# Side-chain replacements in a minibinder for a Colletotrichum hypersensitive response-inducing protein

The site on this Colletotrichum hypersensitive response-inducing protein poses a mixed chemical problem. Its strands carry hydrophobic side chains among small hydroxyl groups and an arginine, while the flanking loops offer serines, amides and exposed backbone. A binder has to cover the nonpolar patches while supplying partners for the polar groups it shields from water. All structures and binding effects described here are computed rather than measured.

Target sequence: MKFISVLLTLGGIASAAAEPTKYQLVNFYAGSGPKSSFTTYSFDIGFIADDGTVTKPARCSHLSSSNWHDGYIVSTPPTPCTVDDAYYGFLFRRVQTPEPGYLLNLTDADGGVGSTFYPQSLVYRVQNNANPNDPDPFPNYALSDPEAREVERD

Starting design, a 91-residue minibinder: SKKDEIKKRILRIADDVIDAVDNYNFRHVKVLLEVLDKYLKKVKDLVPELQDEWDELIKMLKKANSDEARKELYKEARKFAEKLEDVIESN

Predicted complex (target, then binder):
Amino acid sequence: MKFISVLLTLGGIASAAAEPTKYQLVNFYAGSGPKSSFTTYSFDIGFIADDGTVTKPARCSHLSSSNWHDGYIVSTPPTPCTVDDAYYGFLFRRVQTPEPGYLLNLTDADGGVGSTFYPQSLVYRVQNNANPNDPDPFPNYALSDPEAREVERD
Amino acid sequence: SKKDEIKKRILRIADDVIDAVDNYNFRHVKVLLEVLDKYLKKVKDLVPELQDEWDELIKMLKKANSDEARKELYKEARKFAEKLEDVIESN
């Protein structure tokens, strides 16, 4: 009986959780709208295991200045996930190679990094619903991907 | 000051909420309200009289899954944004 108690104590406590190997991104959005002074960015993020379990879930929401000059969705610098929670971070950037679109770079406070690509085909022009007959000399664009993505975490 | 910078940010976000609801842009409205929530928590002593209305508006946002629910959200978000601008500009 004495040896059984010692073995159970030693065997059960030291196990460390495996490092996460994948992010899950859900419902990505980046865009501006008519008369808006902001481009908005939002998505759900977490770590996803092979069995589908998600840990450390977070909602990322961010505002950046609108830029009509480019006719594209505004890129970000490295940006914390929210104004008051910086465990996750992201960078959203327009690219031309290997094809036109946008890279989303992900980071976390434990040193993980990941990257995913949204093709230009996901971009759409935002309609001016408040004044639909008004020609919009400064068109607004958005990118929306409602599907979940798994992104390798290095 | 940092307080004045937060007030200016709140006023700019409130203006965008009004434009976004008038344009029926749900995705833009959602992100604006989510970010506004973070700023209002930082300065909750500036607008204590609006906290109950804000809590109800955030509940509406979380349940805005139909066109009918979104129409109600837009009406209430617009009213709240106008009240928020009045309160911030008076303080």

The binder meets the site with its first and second helices. Each trial modifies the template, the best design so far, and is compared with it.

## Trial 1. Position 38

Replacing K with R at position 38 leaves predicted binding about the same. In helix 2, the lysine lies against target V83 and forms a salt bridge with D84. The arginine trades that bridge for a hydrogen bond to the target's R59 backbone and packs against T82 and V83. The exchange appears even, and the template stays.

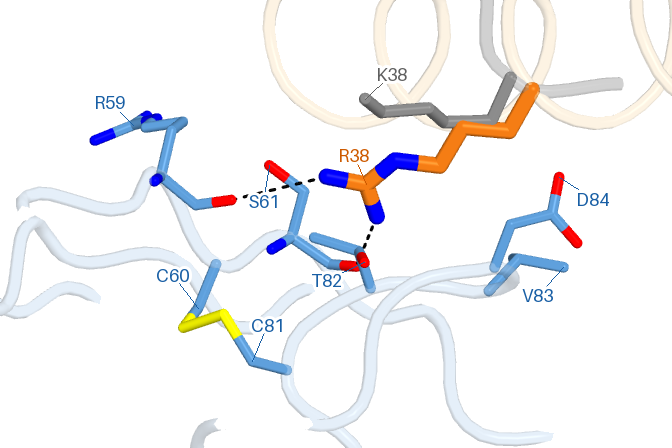
K to R at position 38 near target R59, T82, V83 and D84, with the old side chain gray, the new one orange and the target blue. Only one of the repeated predictions is pictured each time, with dashes for its possible hydrogen bonds; the text counts only contacts that most of the models share.

## Trial 2. Positions 16 and 31

With D to N at position 16 and V to L at position 31, predicted binding is much weaker. In the template, D16 of helix 1 hydrogen-bonds to target S36 and S37, while V31 of helix 2 rests on target T40 and S61. The variant has no reliable modelled placement, so the effects of removing a charge and adding bulk cannot be separated.

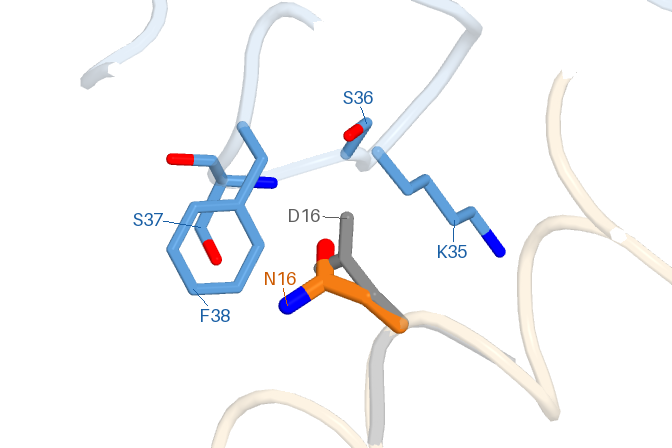
D to N at position 16, overlaid on the template's pose, beside target S36, S37 and F38.

## Trial 3. Positions 13 and 16

A variant with I to V at position 13 and D to S at position 16 ranks far lower. Binder I13, in helix 1, touches the hydrophobic target pair F38 and L63. Both replacements shorten side chains at the interface, but the docking is too uncertain to show which matters.

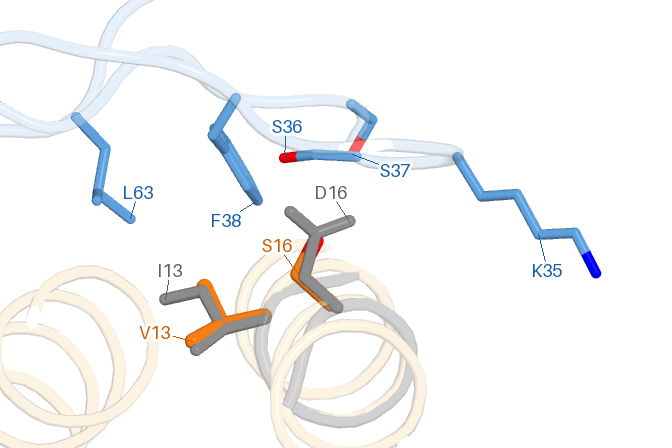
I to V at position 13 and D to S at position 16, superimposed on the template's pose, near target S37, F38 and L63.

## Trial 4. Position 34

E to Q at position 34 gives a design predicted to bind more weakly. The helix 2 glutamate forms a salt bridge with target R59 and a hydrogen bond with S61. Glutamine keeps the hydrogen bond but loses the bridge and the packing against S61. Because the side chains are similar in size, the missing charge is the likely cause.

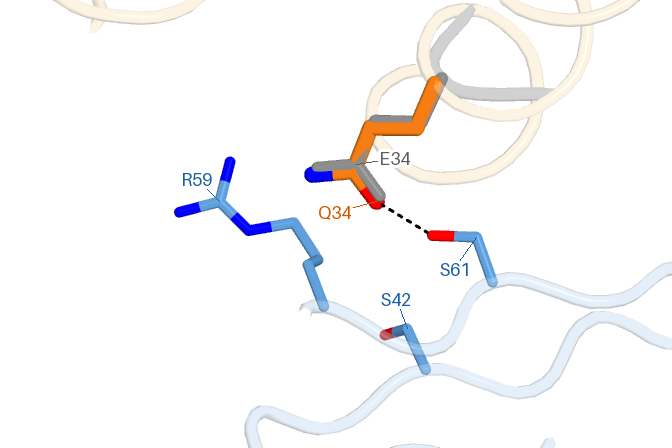
E to Q at position 34 with target S42, R59 and S61.

## Trial 5. Positions 13 and 42

Predicted binding is weaker after I to M at position 13 and K to S at position 42. Methionine still reaches target F38 and L63, but the short serine in helix 2 gives up the lysine's contact with target V83. Binder R12 and R27 also lose hydrogen bonds, so the cost cannot be assigned to either replacement.

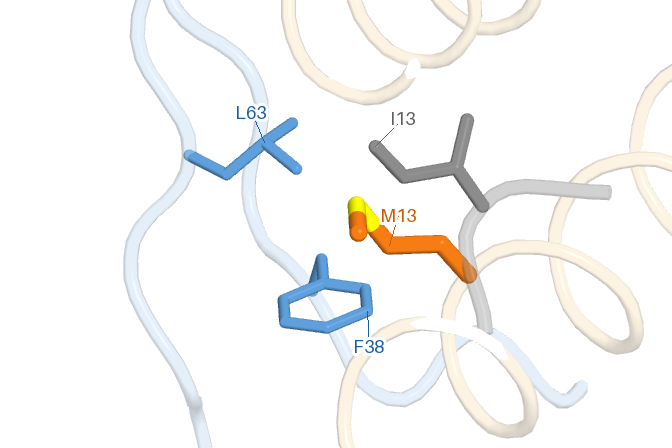
I to M at position 13 beside target F38 and L63.

## Trial 6. Positions 12 and 28

The combination of R to K at position 12 and H to M at position 28 ranks much lower. In helix 1, lysine retains the arginine's contact with target F38 but not its hydrogen bonds to S37. In helix 2, methionine still touches target S32 and T40 but lacks the histidine's hydrogen bonds to S36 and T40. Lost polar pairing at either position could contribute.

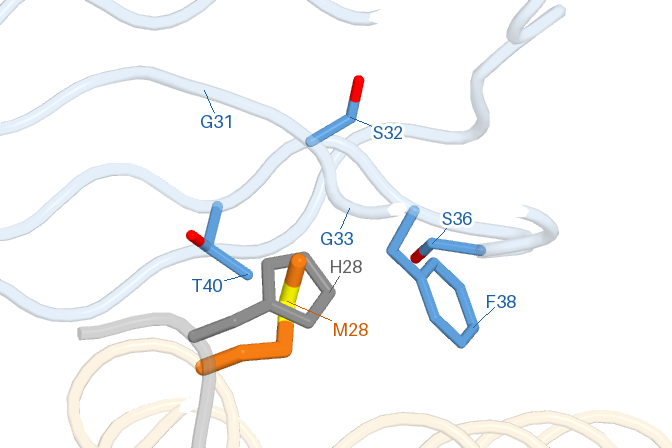
H to M at position 28 among target S32, S36 and T40.

## Trial 7. Positions 25 and 28

With N to V at position 25 and H to L at position 28, the design is predicted to bind far more weakly. N25, in the loop between the helices, only grazes the target. Leucine cannot reproduce the hydrogen bonds of binder H28, a plausible liability, although no dependable model of the complex emerges to support this.

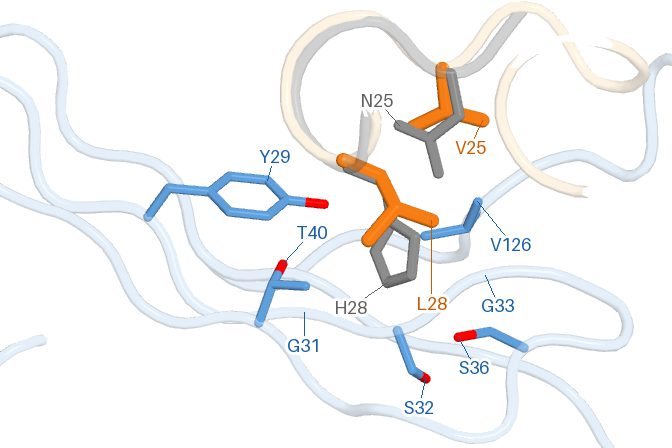
N to V at position 25 and H to L at position 28, laid over the template's pose, near target S32, S36, T40 and V126.

## Trial 8. Position 16

D to T at position 16 alone makes predicted binding much weaker. The aspartate pairs with target S36 and S37 and lies against F38. A branched threonine may fit poorly beside this loop, but the variant's position on the target is unresolved, leaving the cause uncertain.

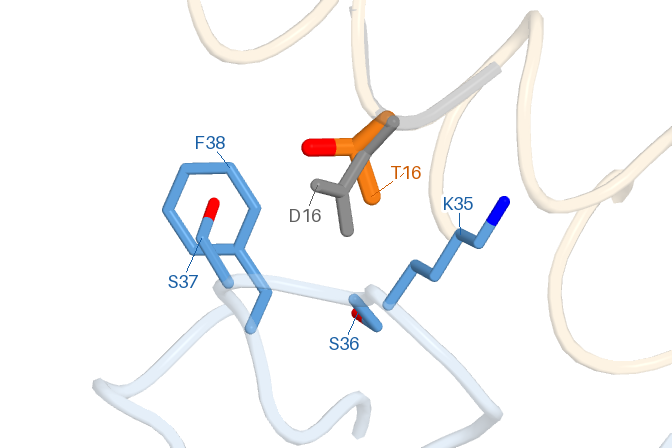
D to T at position 16, placed on the template's pose, beside target S36, S37 and F38.

## Trial 9. Position 34

The design ranks lower with E to W at position 34. Tryptophan lies against target S42 and R59, but forms neither the salt bridge to R59 nor the hydrogen bond to S61. Together with the glutamine result, this suggests that the spot favors a negative charge.

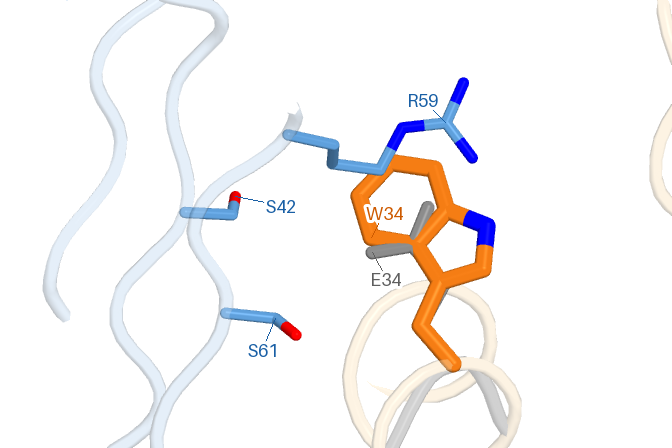
E to W at position 34 with target S42, R59 and S61.

## Trial 10. Position 28

H to Y at position 28 yields far weaker predicted binding. Tyrosine touches target G33 and T40 without the histidine's hydrogen bonds to S36 and T40, and binder N23 loses contacts with target P34 and N129. The larger ring seems unable to place its hydroxyl usefully and may disturb neighboring interactions.

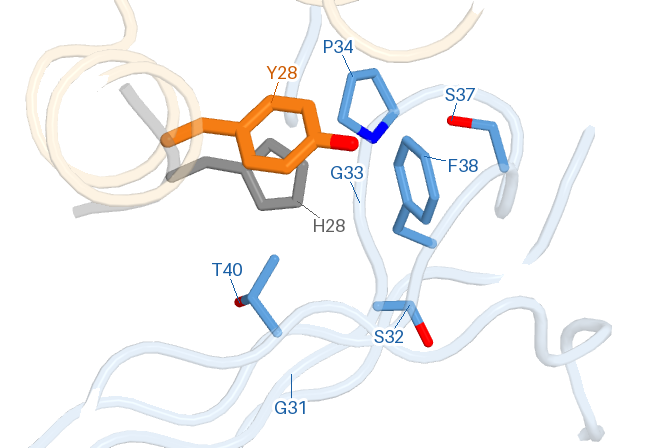
H to Y at position 28 near target S32, G33 and T40.

## Trial 11. Positions 22 and 28

A design carrying D to N at position 22 and H to F at position 28 ranks much lower. D22 of helix 1 merely brushes target A130, whereas phenylalanine removes the polar atoms that binder H28 presents to target S36 and T40. Position 28 is the likelier cause, but the pair is tested together and yields no trustworthy pose.

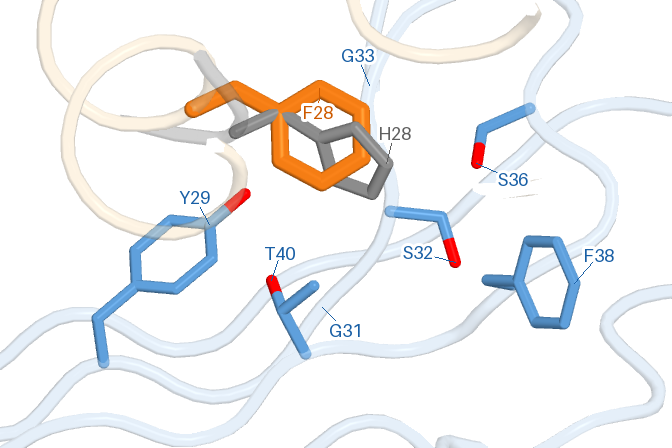
H to F at position 28, overlaid on the template's pose, among target S32, S36 and T40.

## Trial 12. Position 19

After D to N at position 19, the design is predicted to bind more tightly. The helix 1 aspartate rests against target K35 without forming a salt bridge. Asparagine keeps that contact and adds a hydrogen bond to the K35 backbone, probably because its amide can donate hydrogen where a carboxylate cannot. This variant becomes the template.

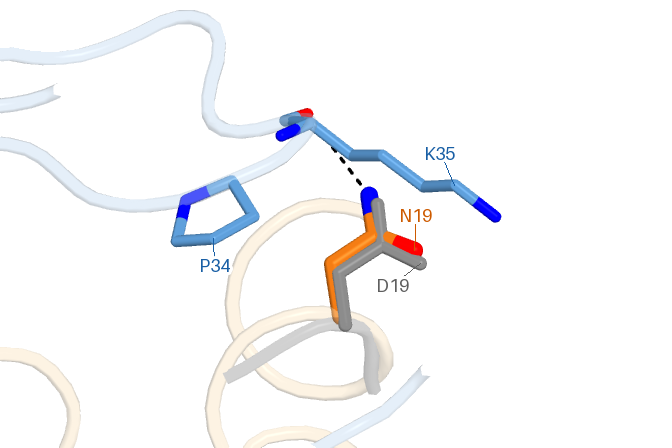
D to N at position 19 beside target P34 and K35.

## Trial 13. Positions 27 and 31

R to Q at position 27 with V to T at position 31 leaves the ranking essentially unchanged. In helix 2, glutamine stays against target Y29 but loses the arginine's hydrogen bonds to N27 and S144. Threonine preserves the valine's packing on target T40 and S61 and adds a hydrogen bond to S42. Loss and gain may cancel, and neither replacement is carried forward from this trial.

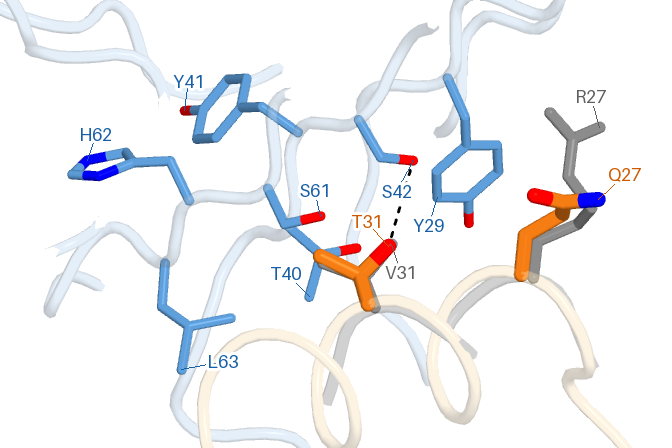
R to Q at position 27 and V to T at position 31 with target Y29, T40, S42 and S61.

## Trial 14. Positions 25 and 28

Predicted binding is stronger with N to L at position 25 and H to Q at position 28. Leucine settles against target V126, which the asparagine scarcely reaches. Glutamine exchanges the histidine's hydrogen bonds to target S36 and T40 for bonds to Y29 and the backbone of S32 and G33. A flexible amide appears to suit this polar recess, although the leucine may share the credit. Both replacements enter the template.

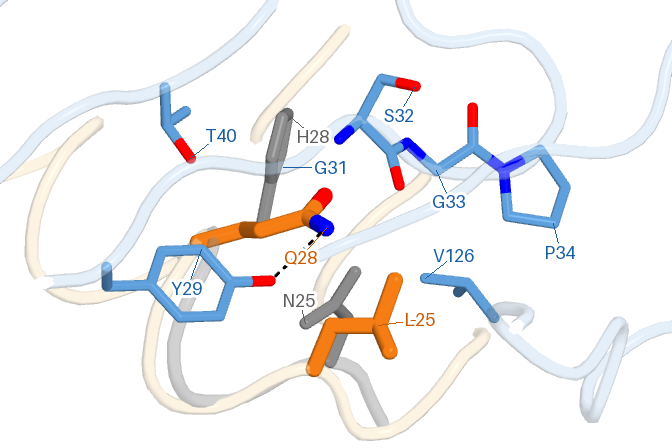
N to L at position 25 and H to Q at position 28 near target Y29, S32, G33 and V126.

## Trial 15. Positions 16 and 34

D to E at position 16 combined with E to M at position 34 ranks far lower. The longer acid still hydrogen-bonds to target S37, but binder N19 shifts its backbone partner from target K35 to P34. Methionine touches target S61 and forfeits the salt bridge to R59. That loss fits the earlier position 34 results but may not explain the whole decline.

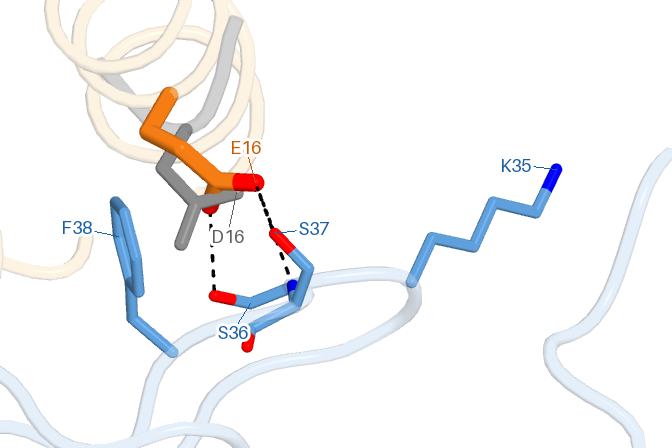
D to E at position 16 beside target S36, S37 and F38.

## Trial 16. Positions 30 and 31

With K to Q at position 30 and V to T at position 31, the design is predicted to bind more tightly. The helix 2 lysine places a positive charge near target R59, whereas glutamine hydrogen-bonds to that arginine. Threonine again adds a hydrogen bond to target S42 while packing on T40 and S61. Relieved repulsion and added polar pairing may both help, and both replacements are retained.

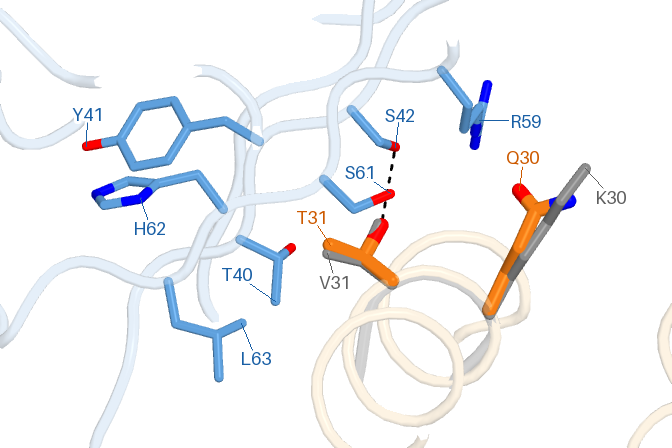
K to Q at position 30 and V to T at position 31 with target T40, S42, R59 and S61.

## Trial 17. Positions 16 and 38

Predicted binding holds roughly steady with D to G at position 16 and K to Q at position 38. Glycine loses the aspartate's contacts with target S36, S37 and F38. Glutamine keeps the lysine's contact with target V83, reaches T82 and hydrogen-bonds to the V83 backbone, which may compensate. The aspartate is therefore not indispensable in this setting, though the template stays.

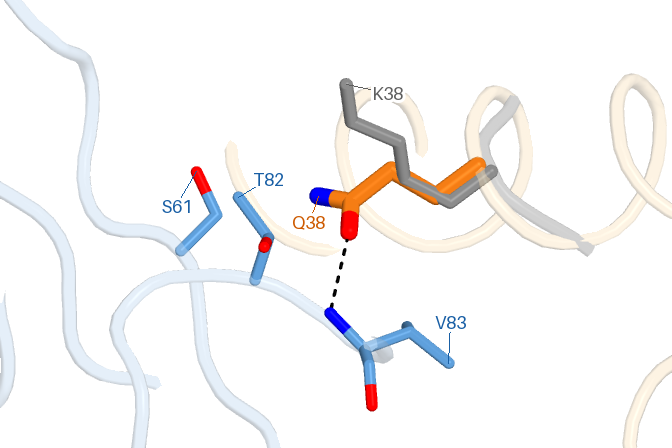
K to Q at position 38 near target S61, T82 and V83.

## The final design

The best design comes from trial 16 and ranks far higher than the start, with a confidently predicted interface. It carries D to N at position 19, N to L at position 25, H to Q at position 28, K to Q at position 30 and V to T at position 31.

Final sequence: SKKDEIKKRILRIADDVINAVDNYLFRQVQTLLEVLDKYLKKVKDLVPELQDEWDELIKMLKKANSDEARKELYKEARKFAEKLEDVIESN

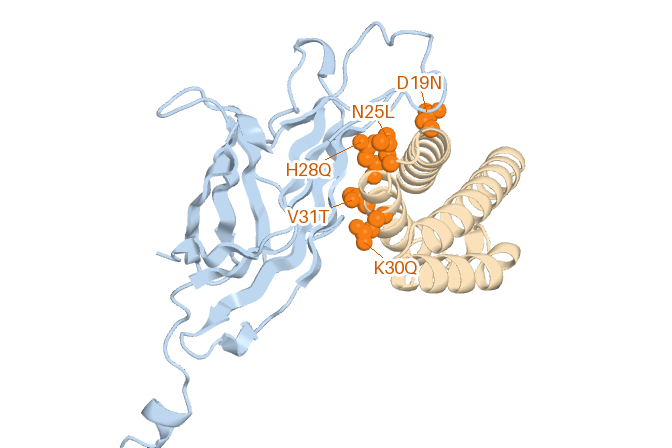
The final complex, with the target pale blue, the binder pale orange and side chains that differ from the start as orange spheres.

## What the target wants from a binder

The predictions favor hydrophobic contact surrounded by well-placed polar groups. Binder I13, L32 and V35 cover target L63, with R9, R12 and I13 against target F38 and L25 against target V126. Of these, R9, L32 and V35 remain untested.

Around the target's loops, the models favor amides that reach the backbone: binder N19 at target K35, Q28 at S32 and G33, and the unaltered N23 at N129 and A130. Near target R59, they favor an acid at binder position 34. They also favor neutral Q30 together with T31, whose hydroxyl meets target S42 alongside binder R27. Position 38 appears tolerant of several long polar side chains.

The predictions argue against removing the charge at position 34 or placing nonpolar or large aromatic residues at position 28. At position 16, aspartate is the safest modelled choice. Threonine alone ranks far lower, as do asparagine, serine and glutamate in paired replacements, while glycine is tolerated alongside Q38.